User: The target is the transcriptional regulatory protein zraR from Labilithrix luteola: MAPVVCVIDDDASVRDSLVRLLGSAGFAAEAFSTAESFLTAEVRWRAVCLVVDLMMPSMTGPQLQDVLAAEGAGLPLIFISGQPREEIREGVMRAGAVAYLAKPLVADELLEIVAYIVGGLGADR

The starting binder is a nanobody: QVQLQESGGGLVQPGGSLRLSCAASGRTSSYRNMGWFRQAPGKGREFVASITGFNNFTDYTDSVKGRFTISRDNAKNTMYLQMNNLKPEDTATYYCARSRRLGAVTSPSDYDHWGQGTQVTVSS

Predicted structure:
């Protein structure tokens, strides 16, 4: 199955920018406006990592992290936030998030992490 | 294959300092989480500190907070543990380890590569 990077953010301009950024680096990407729409999508089962907005209506990024952990998924999560808060960062990082990045994103920083995750699937398993 | 080698252990008086190093070689990746564990005689391996591969998020067991500092130099594939204000209860064999997982973890079972250990003895 072809790997896909899934992006979850309620801001349409952020979703569009991230899909373009990932695509420019050669990564397949699919974006979702809510955590719930990701959880019910068939493409979810091809996801190799998530780029997840911290604060979203209804189900937040940390709540999605809890749902995925309860399902036993080992899906790498990268959180993004426009209003970084250290106590929330500590919580999601201790719960196993790969990274916590402030908006506006530094493109090379995100791409480095995604490239490692995608490349590591073939080399490090 | 990854190989980890600790150095910097020794005998020190209470209140003293040591700096441990963990050099990684082989099929290394600077993006893997690394940790320090310690084992006193007759006990299991106890988590001391960890540092993530991305963002350098650090975590510590309560008994060493404020006294120990974990860091890494990715250009040298080396992780460090600066240990200040050492106490007799810090006496143990210290092991560095690399996590199989990308996120922060504190359980020994989440680490898949281990060094040989270096002895730290704090004694008057």
């Amino acid at each position: 199955m072809a790997p896909v990077v899934c992006v979850i953010d309620d801001d349409a301009s952020v979703r569009d920018s991230l899909v373009r950024l990932l695509g420019s680096a050669g990564f397949a990407a699919e974006a979702f406006s809510t955590a719930e729409s990701f959880l019910t999508a068939e493409v979810r089962w091809r996801a190799v990592c998530l780029v997840v907005d911290l604060m979203m209506p209804s189900m937040t990024g940390p709540q999605l992290q809890d749902v995925l952990a309860a399902e036993g998924a080992g899906l790498p999560l990268i959180f993004i936030s426009g209003q970084p808060r250290e106590e929330i960062r500590e919580g999601v990082m201790r719960a196993g998030a790969v990274a916590y990045l402030a908006k506006p994103l530094v493109a090379d920083e995100l791409l480095e992490i995604v490239a490692y995750i995608v490349g590591g699937l073939g080399a490090d398993r | 294959q990854v190989q980890l080698q600790e150095s910097g252990g020794g005998l020190v008086q209470p209140g003293g300092s040591l700096r441990l190093s963990c050099a990684a070689s082989g099929r290394t990746s600077s993006y893997r989480n690394m940790g320090w564990f310690r084992q006193a005689p007759g006990k299991g391996r106890e988590f001391v500190a960890s540092i993530t591969g991305f963002n350098n998020f650090t975590d510590y067991t309560d008994s060493v907070k404020g006294r120990f500092t974990i860091s890494r130099d990715n250009a040298k594939n080396t992780m460090y543990l600066q240990m200040n204000n050492l106490k007799p209860e810090d006496t143990a064999t210290y092991y560095c380890a690399r996590s199989r997982r990308l996120g922060a973890v504190t359980s020994p079972s989440d680490y898949d590569h281990w060094g040989q250990g270096t002895q730290v003895t704090v004694s008057s």

Where do they meet?

Advisor: The nanobody covers a hydrophobic patch of the target, including Val98 on a strand and Ile113, Tyr116 and Ile117 on a helix, with Glu112 alongside. It also reaches a helical stretch carrying Arg89, Glu90, Met93 and Arg94. Numbering is sequential along each chain, not by an antibody scheme. All structures and effects on binding here are computed, not measured, and may be mistaken.

User: What does G103N do to the binder?

Advisor: Gly103 in CDR3 just grazes the target's Gly96 and Ala97. The mutant is strongly disfavored by the calculation. It has no reliable pose to inspect, but there may be little room for a side chain here.

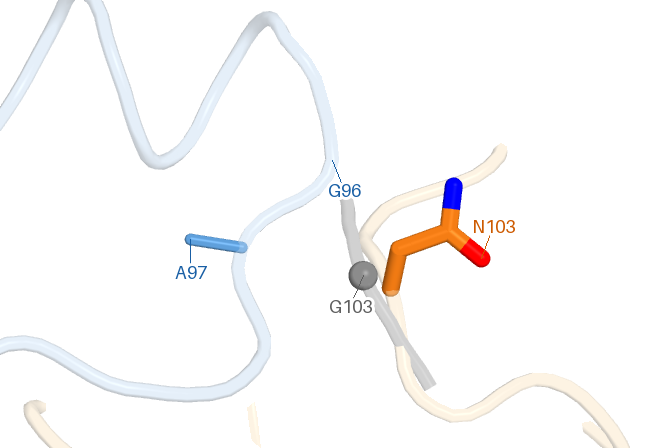
G103N is shown near target Gly96 and Ala97, with the old side chain gray, the new one orange and target residues blue. Throughout, dashed lines are the polar contacts of just the one model drawn; the text goes by what most predictions agree on, which may be fewer bonds.

User: What about N55Y?

Advisor: Asn55 in CDR2 rests against the target's Ala99 and hydrogen-bonds to the backbone of its Tyr100. Predicted affinity is far lower. No dependable pose emerges, perhaps because a ring is too bulky to sit so close to the target's strand.

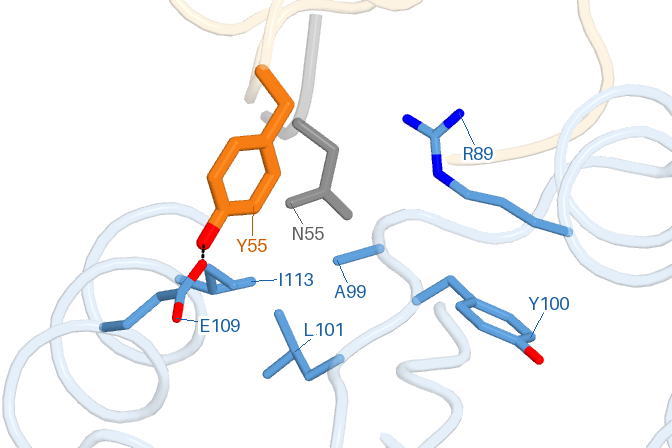
N55Y is shown with target Arg89, Ala99, Tyr100, Leu101, Glu109 and Ile113.

User: And S29T+F54Y?

Advisor: Ser29 in CDR1 touches target Tyr116, while Phe54 in CDR2 lies against target Val98, Ile113 and Tyr116. The modelled interaction gets much weaker, and the binder's placement becomes uncertain. Burying a new hydroxyl in a hydrophobic patch could be costly, though this pair cannot separate the two mutations.

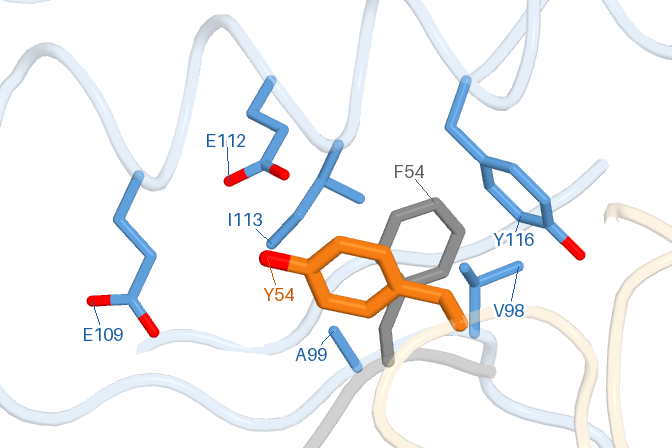
F54Y is shown among target Val98, Ala99, Glu109, Glu112, Ile113 and Tyr116.

User: How does Y31R+D59K fare?

Advisor: Tyr31 in CDR1 contacts target Glu112 and Tyr116, hydrogen-bonding to the former, and Asp59 in CDR2 forms a salt bridge with target Arg94. Predicted affinity is lower. Arg31 makes a salt bridge with Glu112 and still touches Tyr116, but Lys59 merely lies against Arg94, and binder Phe57 loses target Arg89. Placing a positive charge beside Arg94 may outweigh the new pairing.

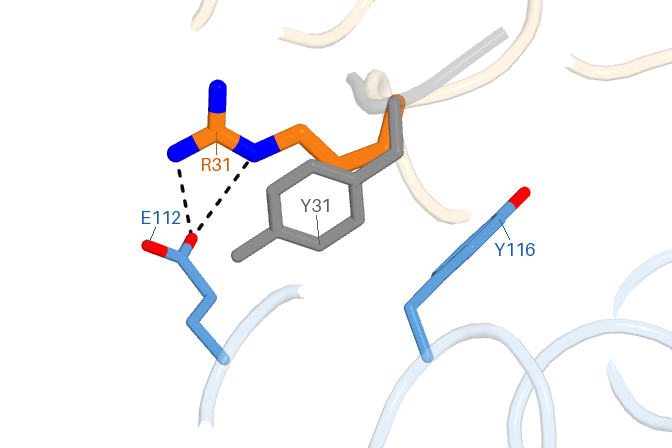
Y31R is shown beside target Glu112 and Tyr116.

User: What happens with F57P?

Advisor: Phe57 in CDR2 spreads across the target's Arg89, Glu90, Met93 and Arg94. The calculation strongly disfavors proline and finds no reliable pose. Proline probably cannot cover that helical surface, and it may also distort the binder's backbone.

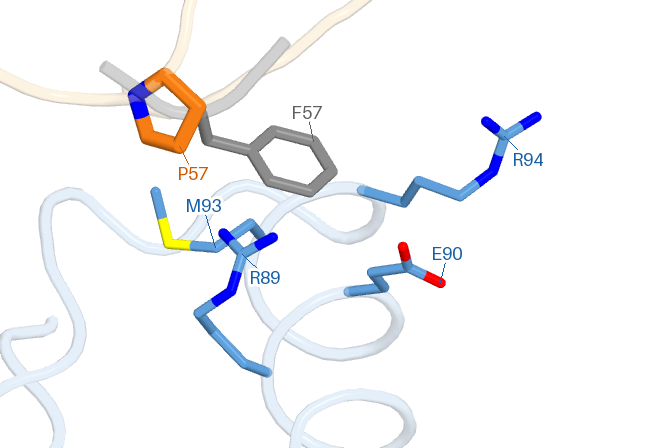
F57P is shown against target Arg89, Glu90, Met93 and Arg94.

User: What about S29D?

Advisor: The binder's Ser29 leans on target Tyr116. Predicted affinity is higher, so this mutant becomes the parent, the design that further mutations are made on and compared with. Asp29 keeps the contact and adds a hydrogen bond to Tyr116. A carboxylate is a good acceptor for a tyrosine hydroxyl, which plausibly explains the gain.

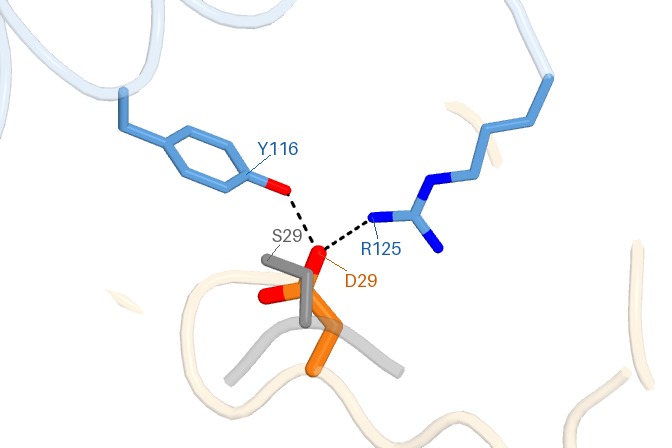
S29D is shown with target Tyr116 and Arg125.

User: And F57D?

Advisor: The binder's Phe57 covers target Arg89, Glu90, Met93 and Arg94. With aspartate the modelled interaction gets much weaker, leaving no trustworthy pose. Despite its two arginines, this surface seems to need a broad side chain over the methionine and the nonpolar stems of the charged residues.

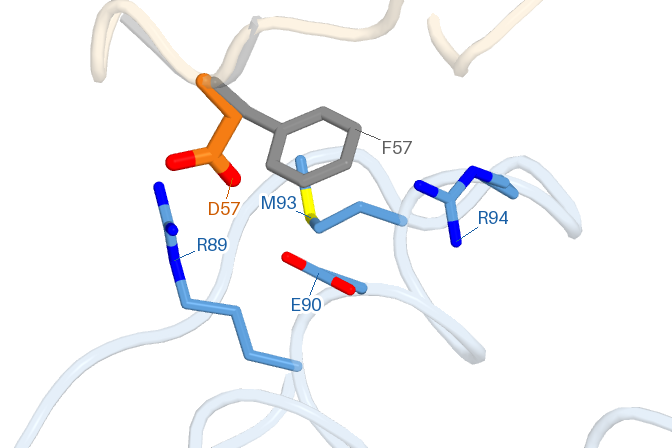
F57D is laid onto the earlier design's pose, beside target Arg89, Glu90, Met93 and Arg94.

User: What does A104E do?

Advisor: Ala104 in CDR3 lightly brushes target Met93, Arg94, Gly96 and Ala97. Predicted affinity is far lower. The binder cannot be placed with confidence, but a plausible cause is that glutamate is too large for this spot.

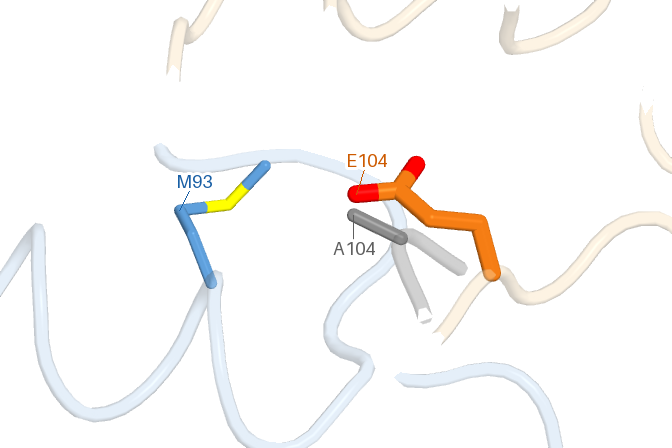
A104E is laid onto the earlier design's pose, near target Met93.

User: How about F54V?

Advisor: The binder's Phe54 sits on target Val98, Ile113 and Tyr116. Valine is disfavored by the calculation. It keeps Val98 and Ile113 but misses Tyr116. Binder Tyr31 also loses its packing against target Glu112, and binder Arg32 its hydrogen bond to Tyr116. The position appears to need reach as well as hydrophobicity.

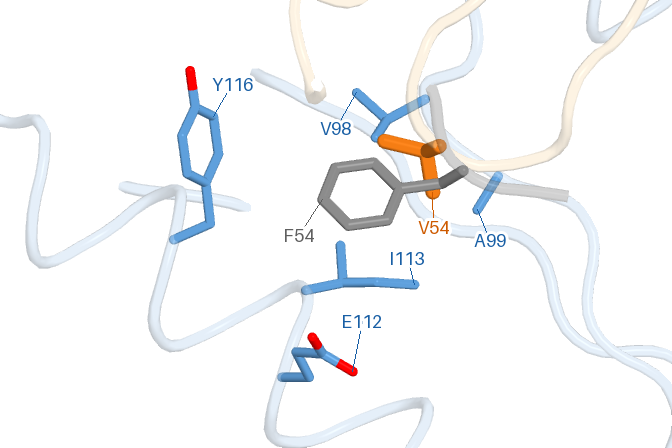
F54V is shown among target Val98, Ala99, Glu112, Ile113 and Tyr116.

User: And L102N?

Advisor: Leu102 in CDR3 nestles against target Val98, Tyr116 and Ile117. The modelled interaction gets weaker. Asn102 gives up all three and touches target Pro76 instead, suggesting that a polar amide of similar size is a poor substitute on this hydrophobic patch.

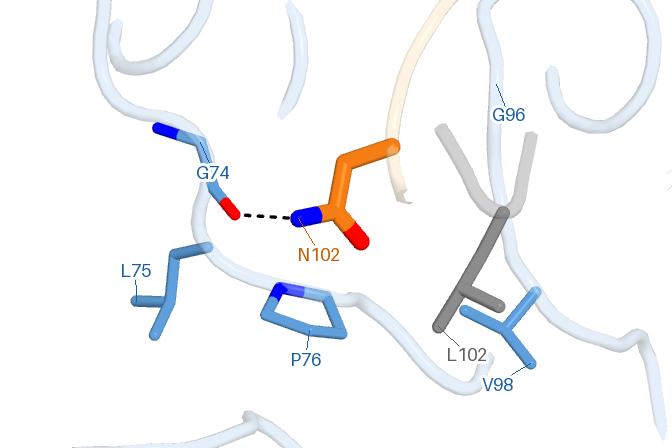
L102N is shown with the old binder laid onto the new pose, near target Gly74, Leu75, Pro76, Gly96 and Val98.

User: What comes of D59N+G103T?

Advisor: Binder Asp59 pairs with target Arg94, and binder Gly103 skims target Gly96 and Ala97. This mutant is strongly disfavored by the calculation. Asn59 has a hydrogen bond to Arg94 in place of the salt bridge, and Thr103 presses on Gly96. The lost charge, crowding at position 103, or both could be responsible.

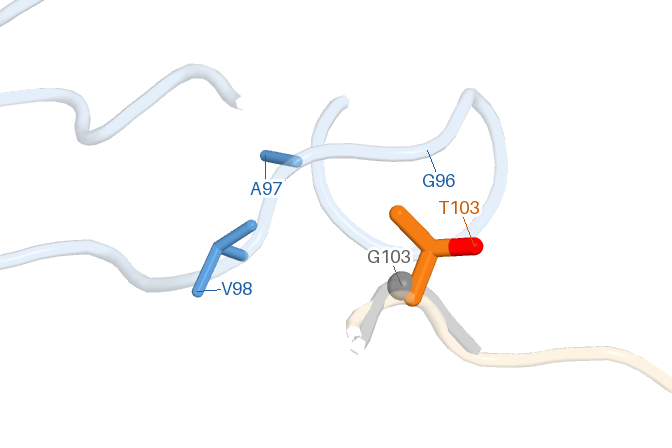
G103T is shown beside target Gly96, Ala97 and Val98.

User: What does F54Y do alone?

Advisor: The parent's Phe54 contacts target Val98, Ile113 and Tyr116. Predicted affinity is far lower, with no reliable pose. The added hydroxyl is therefore enough for a large loss without S29T, probably because it is crowded or buried without a partner.

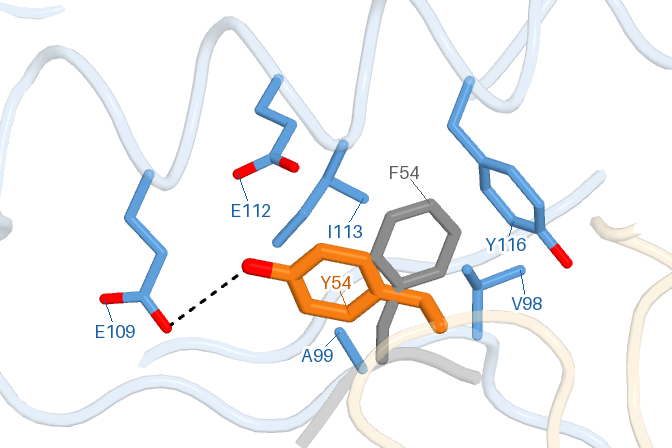
F54Y is shown with target Val98, Ala99, Glu109, Glu112, Ile113 and Tyr116.

User: And D59K alone?

Advisor: The parent's Asp59 lies against target Arg94 in a salt bridge. The modelled interaction gets much weaker, and no convincing pose remains. Turning attraction into repulsion is the likely cause, consistent with both double mutants that remove this negative charge.

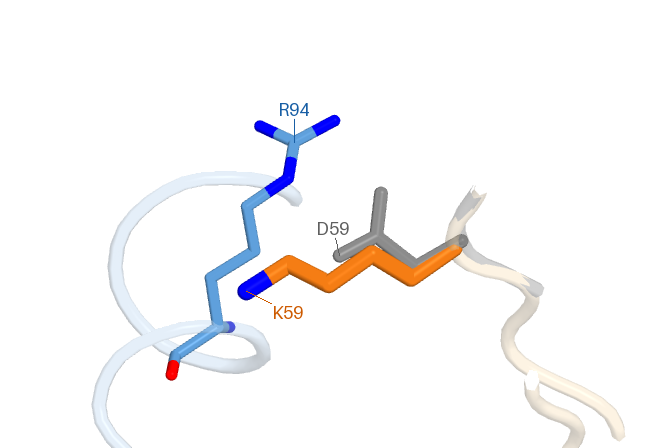
D59K is laid onto the earlier design's pose, next to target Arg94.

User: And Y31R alone?

Advisor: The parent's Tyr31 hydrogen-bonds to target Glu112 and rests on it and Tyr116. Arginine is favored by the calculation and joins S29D in the parent. Arg31 forms a salt bridge with Glu112 while staying on Tyr116. Binder Phe54 trades target Val98 for Glu112, binder Leu102 gains target Pro76, and binder Arg32 loses its hydrogen bond to Tyr116. The gain could lie in this resettling as much as in the salt bridge. The loss with Y31R+D59K now looks attributable to D59K.

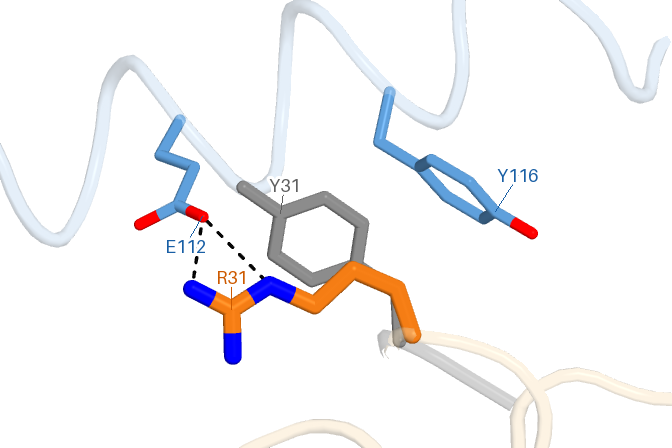
Y31R is shown with target Glu112 and Tyr116.

User: What about F57W?

Advisor: In this parent, Phe57 covers target Glu90, Met93 and Arg94. Predicted affinity is about the same, so phenylalanine stays. Trp57 keeps those contacts and hydrogen-bonds to Glu90, but binder Asn55 loses a backbone hydrogen bond to target Arg89, and binder Asp59 its packing against Arg94. The gains and losses may cancel.

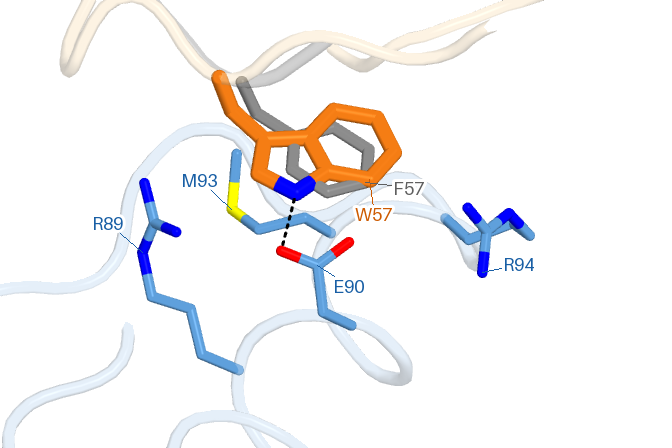
F57W is shown against target Arg89, Glu90, Met93 and Arg94.

User: How does N55S+R100N fare?

Advisor: Binder Asn55 touches target Ala99 and makes hydrogen bonds involving backbone with target Arg89 and Tyr100. Binder Arg100, in CDR3, has no consistent target contact. The modelled interaction gets stronger, and both mutations enter the parent. Ser55 keeps both hydrogen bonds and rests on target Met93 instead of Ala99, while Asn100 only grazes target Asp124. Elsewhere, binder Asp59 loses its packing against target Arg94, and binder Arg27 nears the like-charged target Arg125. Serine may fit more easily, but the contacts do not clearly explain the gain, and neither mutation can be credited alone.

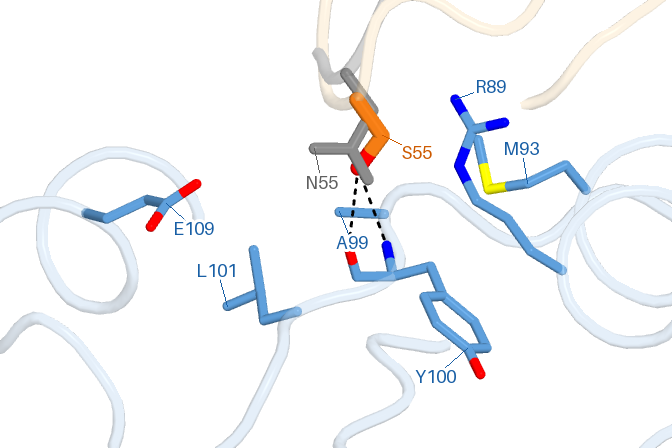
N55S is shown with target Arg89, Met93, Ala99, Tyr100, Leu101 and Glu109.

User: What happens with R98K+A104L?

Advisor: In CDR3, Arg98 makes no lasting target contact, and Ala104 brushes target Met93 and Gly96. Predicted affinity is far lower. Lys98 likewise has no stable contact, Leu104 meets target Arg94, and binder Arg27 is no longer close to target Arg125. None of this obviously explains the loss. Bulk at position 104 may shift the loop, in keeping with A104E, but R98K could also alter its shape.

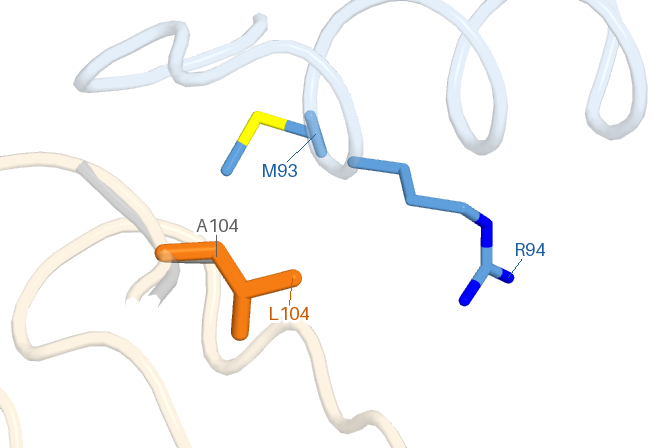
A104L is shown beside target Met93 and Arg94.

User: And R31F?

Advisor: The parent's Arg31 has a salt bridge with target Glu112 and leans on target Tyr116. The modelled interaction is essentially unchanged, so arginine stays. Phe31 lies against both residues, while binder Phe54 loses Glu112 and binder Leu102 loses target Ile117. The salt bridge thus seems dispensable, perhaps because ring packing compensates.

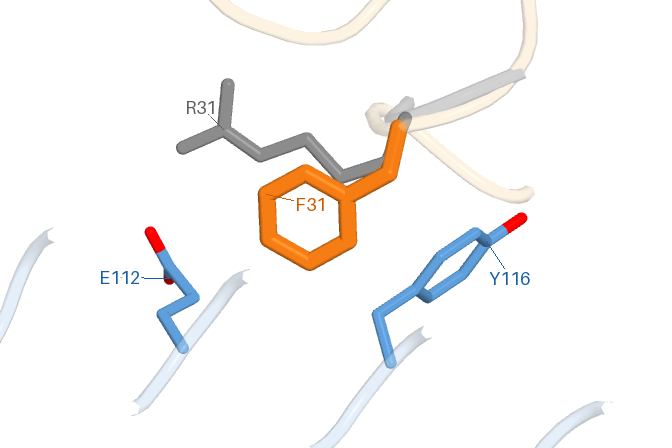
R31F is shown next to target Glu112 and Tyr116.

User: Which design is best overall?

Advisor: It carries S29D+Y31R+N55S+R100N, with a confidently modelled interface and far higher predicted affinity than the starting nanobody.

Its sequence is: QVQLQESGGGLVQPGGSLRLSCAASGRTDSRRNMGWFRQAPGKGREFVASITGFSNFTDYTDSVKGRFTISRDNAKNTMYLQMNNLKPEDTATYYCARSNRLGAVTSPSDYDHWGQGTQVTVSS

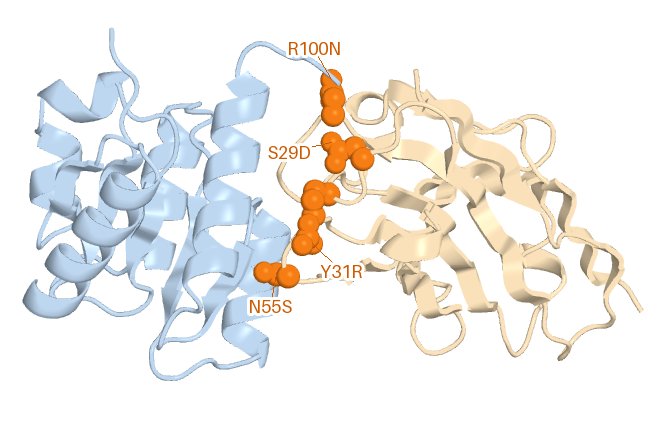
The whole final complex is shown with the target pale blue, the binder pale orange and the side chains that differ from the start as orange spheres.

User: What does this target want from a binder?

Advisor: The predictions favor a hydrophobic center, with binder Phe54 on target Ile113 and Tyr116, and binder Leu102 on target Pro76, Val98, Tyr116 and Ile117. Binder position 57 suits a broad aromatic ring, phenylalanine or tryptophan, over target Glu90, Met93 and Arg94.

Around that center they favor polar partners: binder Asp59 paired with target Arg94, binder Asp29 hydrogen-bonded to target Tyr116, and a small polar residue at binder position 55 that reaches the backbone of target Tyr100. At binder position 31, arginine and phenylalanine serve about equally against target Glu112 and Tyr116.

On the binder, the calculations argue against a hydroxyl or a shorter side chain at 54, tyrosine at 55, proline or aspartate at 57, a positive charge at 59 and a polar amide at 102. They also favor keeping Gly103 and Ala104 small where CDR3 passes close to the target.